# Shaping a nanobody against a MerR family regulator

The target is a MerR family transcriptional regulator from Pseudonocardiaceae.

Target sequence: MHRRDVDAAYRLIDAAHVSLSSDRTALAEVASTLTGLTDDALTVFHGPPLTVGELARRLGVHPATLRTWESAGILRPGRDHPTGYRVYAGDAVRDAEIARQLRRGGYPLRNVAQFIESLRASGGPDALRTFLDAWQQRLIARSRHLLAGAAQLDAYLALVDQT

Starting nanobody, numbered sequentially along the chain: QVQLVESGGGLVQAGGSLRLACIASGRNFDNSNFAWFRQAPGKEREFVAAISSSGRFKYYGESVKGRFTISRDNAKNTVYLQMNRLKPEDTAVYFCAAGEFFFFFPGISGFVDFWGQGTQVTVSS

Modelled complex:
Amino acid sequence: MHRRDVDAAYRLIDAAHVSLSSDRTALAEVASTLTGLTDDALTVFHGPPLTVGELARRLGVHPATLRTWESAGILRPGRDHPTGYRVYAGDAVRDAEIARQLRRGGYPLRNVAQFIESLRASGGPDALRTFLDAWQQRLIARSRHLLAGAAQLDAYLALVDQT
Amino acid sequence: QVQLVESGGGLVQAGGSLRLACIASGRNFDNSNFAWFRQAPGKEREFVAAISSSGRFKYYGESVKGRFTISRDNAKNTVYLQMNRLKPEDTAVYFCAAGEFFFFFPGISGFVDFWGQGTQVTVSS
């Protein structure tokens, strides 16, 4: 085999490993974000609707923070019919708990808002978890195929060296 | 099921502008994420831009950042790609894409759920 052909083969193998490593890193970042959330943060809230003050106390944040999160699209409060006050129930409380944990974990507000929006669009944390598990299995299979391909190339080169 | 139909492609001189549209039919446009990809002959499909379901989050490939703008109009079920300062290397078939999970992995086409048929953009010198 010509030296340039061998070098080209090594460069293709290197490119495949870089691509695989990049995909692993991306998957690991999303998976780490999801697994870092407690079960309480992922559970839909079933209690009576909370006022701004009650939610702020529950989360340990200032009420102004909840207004910031509303503006960022993390929260959409309902209204208490007799008073007109903001109230929070169901998915809004869950999303606020997720946001609190991610913000305390150091995630920028924009990234938290994007994560919450993507969770809503994806059908929630369970759907995302299932997708990430399937993607992880596909990455394992790609790793096995790349390893097998490299072994076949090595066997070929050993054969050529003998002749 | 979602059907995606692109339009607005054509021939344009370098430095010019085009606006692509992708009309989506089917359920759940407002909750869908969209992207544009492009493919030149003999090359791999390249990520161009993506927009989140709310329109709040937008991502761009490095080769188009600052020149292209993605937007959406939920009232018309349409996603737009405004392409300014076009270069000959922007010549490609442009595809609209939609997906549930690809926004966690912007630019990874393997997780696109639905593709359009594509529209040709040709940029002459």

All structures and effects on binding come from computation, not experiment.

## CDR2 and CDR3 against the target helices

If the binder carried S53W, K58T and F102L, would it hold the target more firmly?

No, less firmly, by prediction. In the starting design, our template, S53 grazes target E117 and A121, K58 grazes target R110, and F102 has no steady contact. The variant cannot be placed reliably, and such light contacts do not explain the loss.

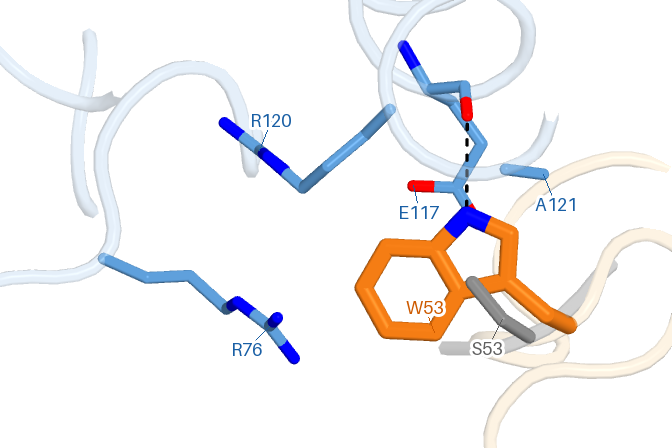
S53W near target R76, E117, R120 and A121, with the old side chain gray, the new one orange and the target residues blue. Throughout, dashed lines are the polar contacts of just the one model drawn; the discussion ignores those that don't recur across predictions.

What happens to binding if we go with D113W?

It is predicted to weaken. Binder D113 makes no lasting target contact, and the variant's pose is uncertain. The effect may be indirect, perhaps through the shape of CDR3.

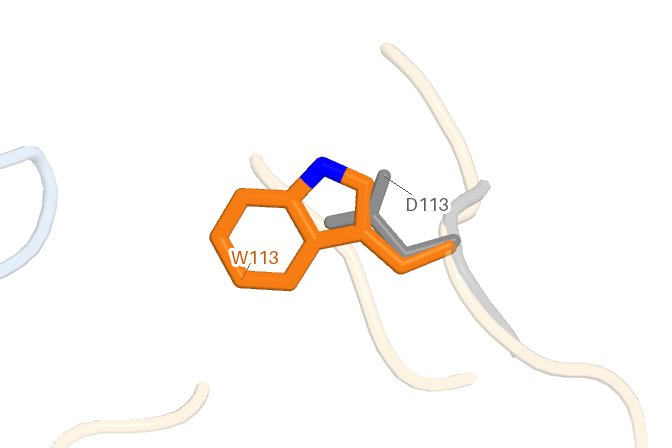
D113W overlaid on the template's pose, with no target residue close enough to draw.

Should a variant with F103L, G110S and D113W bind worse than the template?

Yes, far worse in the prediction. Of these binder residues, only F103 has a steady partner, target Q114, and no dependable pose emerges afterward. D113W is unfavorable alone, but this round cannot assign the extra loss.

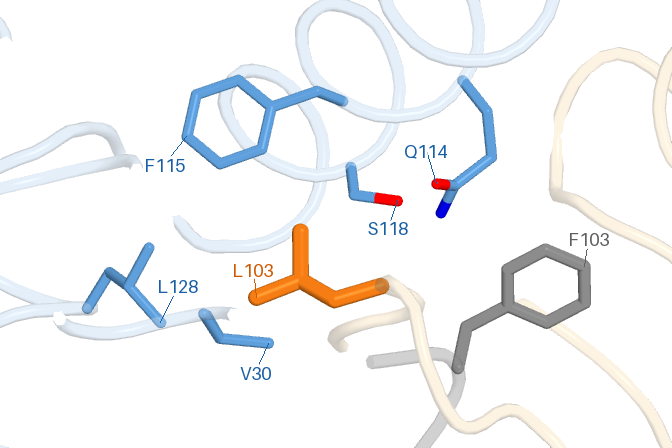
F103L overlaid on the template's pose, near target V30, Q114, F115, S118 and L128.

Tighter or looser binding after R56D, Y59R and F111N?

Much looser, as modelled, with no clear pose. R56D reverses the charge in a salt bridge to target E117, while Y59R brings a positive charge near target R110. F111N removes a ring that rests against target F131 and W135. Any of these could contribute.

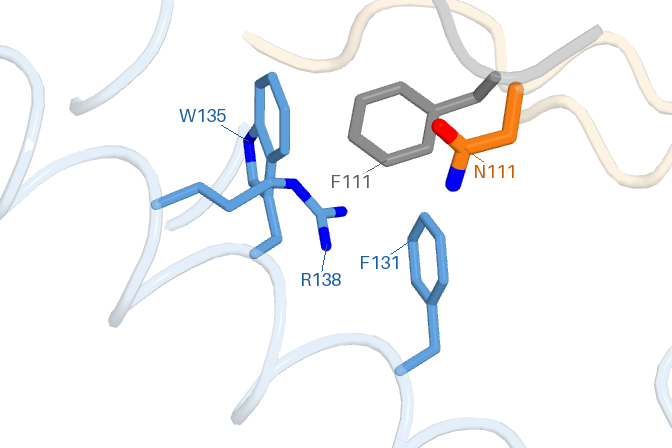
F111N overlaid on the template's pose, near target F131, W135 and R138.

Would S54P, Y59F and F111Y give the binder a firmer hold?

No, the expected hold is weaker and the placement uncertain. Binder S54 hydrogen-bonds to target E117 through both backbone and side chain, and proline has neither an amide hydrogen nor a hydroxyl. That is a plausible cost, though the two aromatic mutations may also matter.

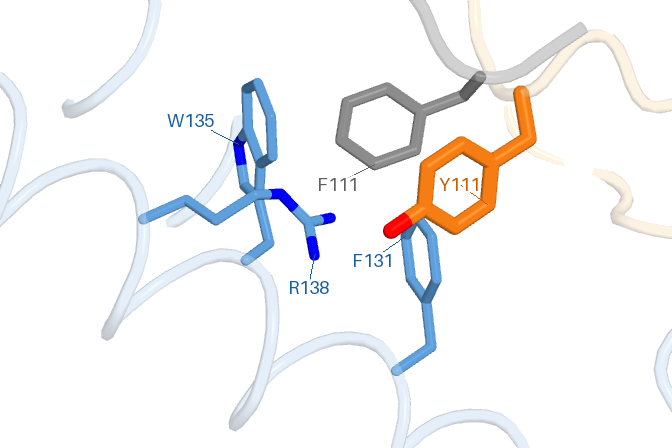
F111Y overlaid on the template's pose, near target F131, W135 and R138.

How does binding respond to F102L, F103L and G110S?

It is predicted to improve, and this variant becomes the template. L103 makes a backbone hydrogen bond to target Q114, where F103 only packs. Unlike glycine, S110 engages the target, hydrogen-bonding to D23 and touching W135. L102 has no steady contact.

Elsewhere, binder F104 gains target L119, binder F111 gains target D23, and binder R56 trades its salt bridge for a hydrogen bond to the backbone of target S71. No single mutation can take the credit, but two also appear in the third round, so a poor combination can contain usable changes.

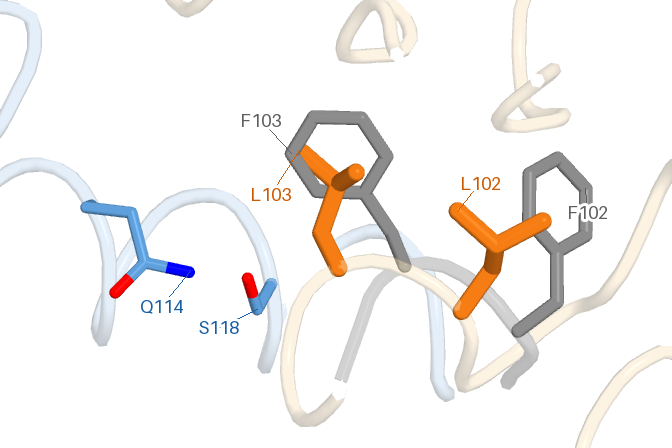
F103L and F102L with target Q114 and S118.

Should we expect S53H, Y59H and F101I to bind worse than this new template?

Yes, much worse, and the model settles on no pose. Binder F101 lies against target S122, A127, L128 and F131, a patch that the smaller, branched isoleucine may fill poorly. Y59H also alters a contact with target Q114, so the cause is not isolated.

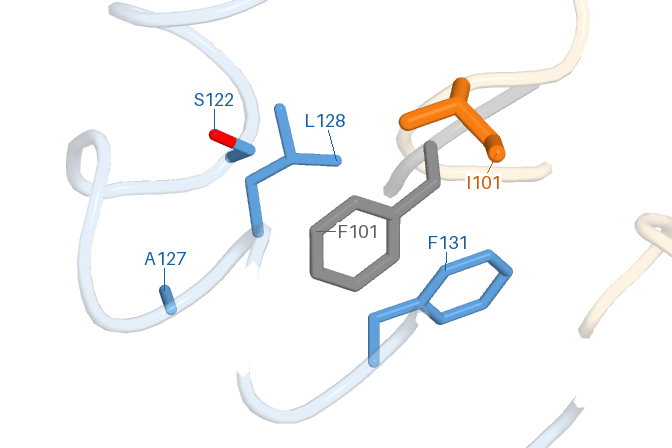
F101I overlaid on the template's pose, near target S122, A127, L128 and F131.

Tighter or looser with D113W on the updated template?

Far looser, by prediction, with no trustworthy pose. Binder D113 still lacks a steady target partner, so contacts offer no explanation. A loss in both backgrounds suggests that the base of CDR3 accommodates tryptophan poorly.

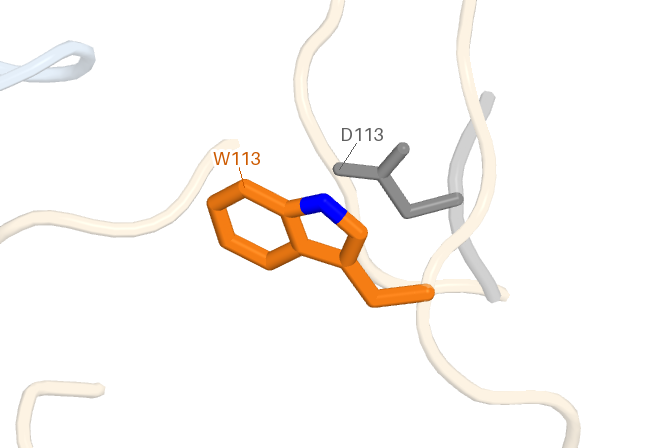
D113W, with no target residue close enough to draw.

Would the binder grip more firmly with F57L, F104Y and S110R?

No, the computed grip is much weaker and the pose unresolved. Binder F57 covers target R110, A113, Q114 and E117, and leucine offers less surface. F104Y adds a hydroxyl to a largely nonpolar site lined by target V30, F115, L119 and L128. S110R replaces the small hydrogen-bond partner of target D23. Each could do harm.

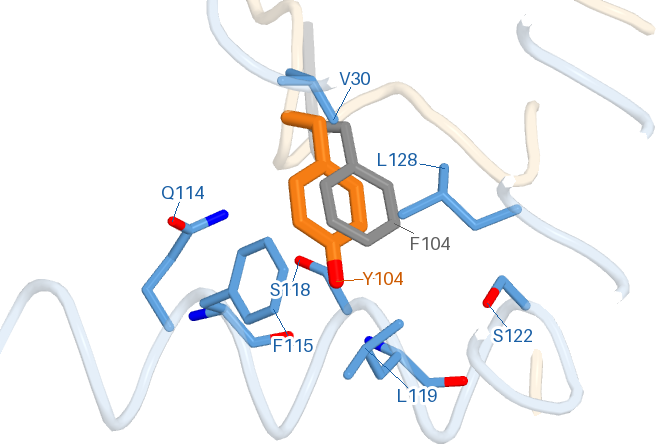
F104Y overlaid on the template's pose, among target residues including V30, F115, L119 and L128.

What do S52D, S54G and F101N do to binding?

Predicted binding falls sharply, leaving no reliable pose. Both binder serines hydrogen-bond to target E117; aspartate could repel it, and glycine has no hydroxyl to offer. F101N also removes the ring beside target L128 and F131, so polar and nonpolar contacts may suffer together.

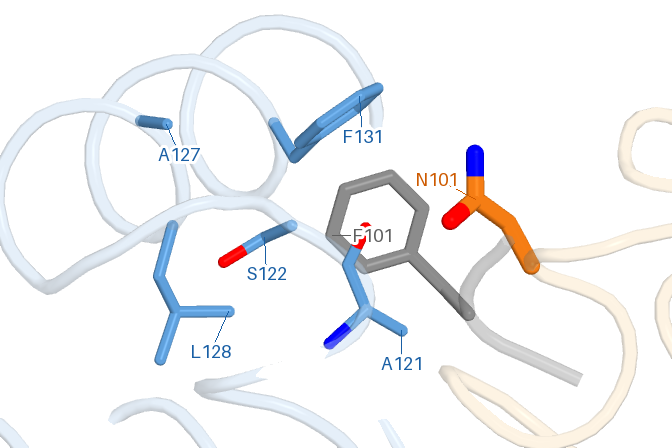
F101N with target A121, S122, A127, L128 and F131.

Is a variant with S53G, F57Y and E100D likely to bind worse than the template?

Yes, far worse as computed, and its position is unclear. Binder S53 and E100 only brush the target around A121, whereas F57 makes broad contact. An added hydroxyl there or a more flexible CDR2 might be responsible, but this round cannot tell.

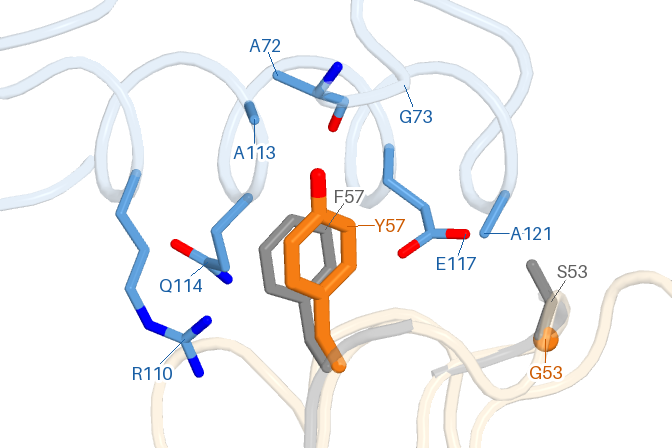
F57Y and S53G overlaid on the template's pose, near target residues including R110, Q114, E117 and A121.

## CDR2 beside target E117

Tighter or looser after S53W alone?

Neither, really: predicted binding is about the same, and the template keeps serine. S53 skims target E117 and A121, while W53 lies against target R76, E117, R120 and A121 and hydrogen-bonds to the E117 backbone. There seems to be room for bulk, but more contact does not guarantee a better design.

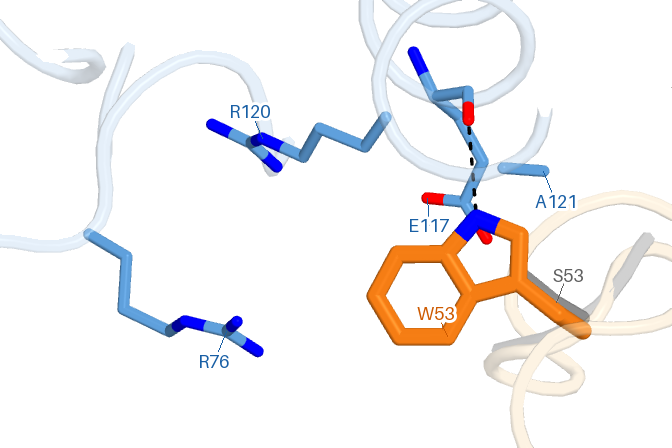
S53W with target R76, E117, R120 and A121.

## The rings facing target W135 and Q114

Would F111Y by itself make the binder hold on more firmly?

No, less firmly in the model. Binder F111 touches target D23, L27, F131 and W135. Tyrosine keeps the two aromatic partners and hydrogen-bonds to W135, but loses the others. Binder S110 also loses its bond to target D23, and binder Y59 its packing with target Q114. The hydroxyl appears to disturb more than it adds.

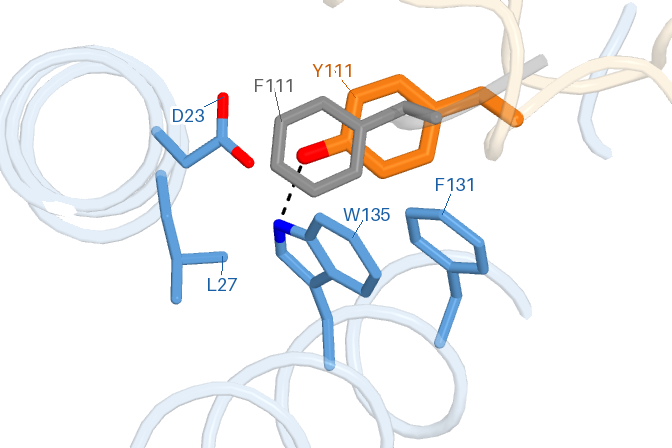
F111Y with target D23, L27, F131 and W135.

What happens to binding with Y59T?

It is predicted to become much weaker. Binder Y59 leans on target Q114, which the shorter threonine scarcely reaches. Binder R56 loses target S71 and A72, and binder F105 loses target L27. New hydrogen bonds from binder K58 to target R110 and binder S110 to target R142 do not compensate. The tyrosine may help set the angle of the whole nanobody.

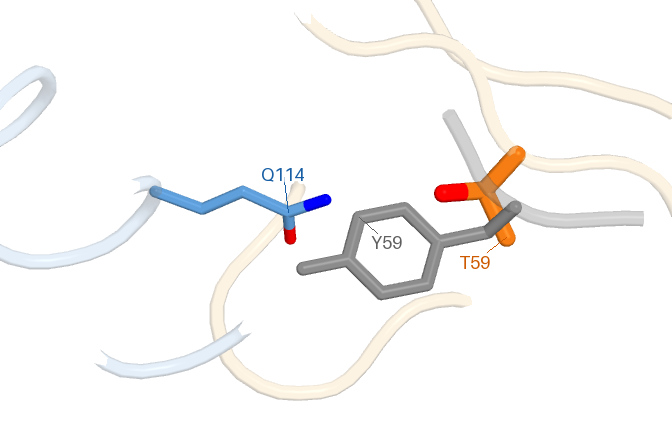
Y59T with target Q114.

## The edges near target S22 and S71

Should the I108L variant bind worse than the template?

No, it is expected to bind better, and it becomes the template. Binder I108 only grazes target D23 and A26, while L108 settles against target S22. The two side chains are equal in size, so leucine's more distant branch point probably suits this surface better.

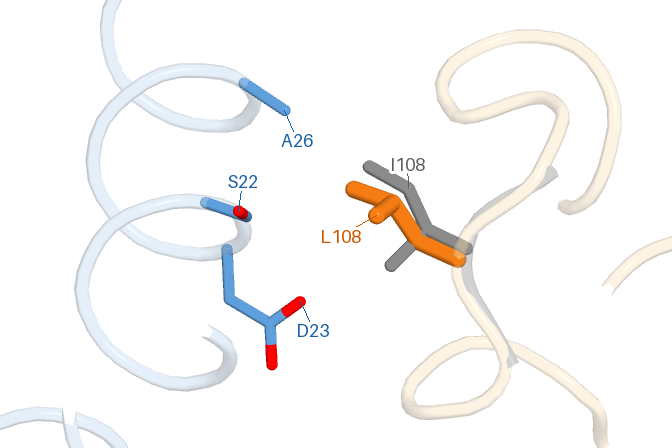
I108L with target S22, D23 and A26.

Tighter or looser after S54D, R56L and L108F?

Much looser, by prediction, with no convincing pose. S54D puts a negative charge beside target E117. R56L removes the side chain that now hydrogen-bonds to the backbone of target S71 and A72, and L108F adds bulk near target S22. Their separate effects are unknown.

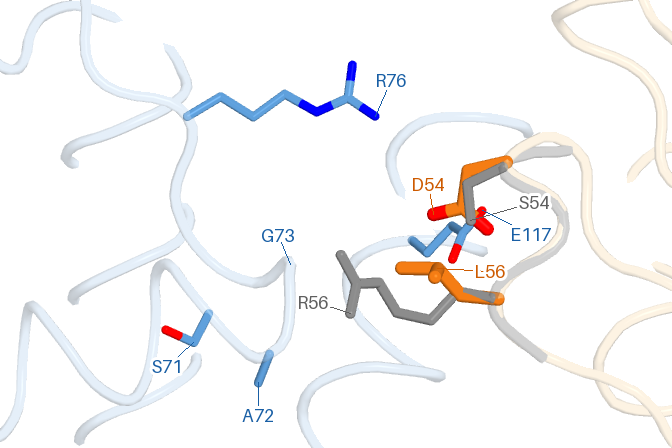
R56L and S54D overlaid on the template's pose, near target S71, A72, G73, R76 and E117.

## The whole interface

The best design carries F102L, F103L, I108L and G110S. It is predicted to bind far better than the start, with moderate confidence in its modelled interface.

Final sequence: QVQLVESGGGLVQAGGSLRLACIASGRNFDNSNFAWFRQAPGKEREFVAAISSSGRFKYYGESVKGRFTISRDNAKNTVYLQMNRLKPEDTAVYFCAAGEFLLFFPGLSSFVDFWGQGTQVTVSS

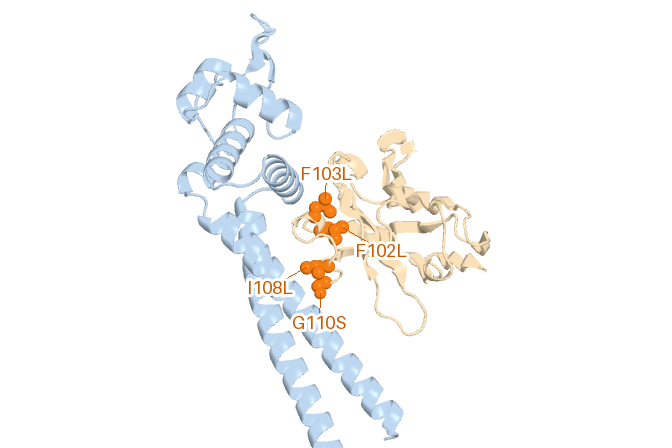
The final complex, with the target pale blue, the binder pale orange and the changed side chains as orange spheres.

In CDR2, the predictions favor small hydrogen-bond donors around target E117, supplied by binder S52, S53 and S54, although position 53 also tolerates tryptophan. They favor keeping R56 for the target backbone at S71 and A72, F57 along the target helix from R110 to E117, and tyrosine over threonine at binder position 59.

In CDR3, they favor phenylalanines at 101, 104, 105 and 111, covering a hydrophobic target surface that includes L27, V30, F115, L128, F131 and W135. Only F111 is tested alone; the case for the others rests on contacts or combined mutations. Leucine suits binder position 108, and L102, L103 and S110 are favored as a group, bringing hydrogen bonds to target Q114 and D23.

The predictions argue directly against F111Y, Y59T and D113W in the binder. More tentatively, they discourage acidic side chains near target E117, and shrinking or adding polarity to the binder's rings at 57, 101 and 104.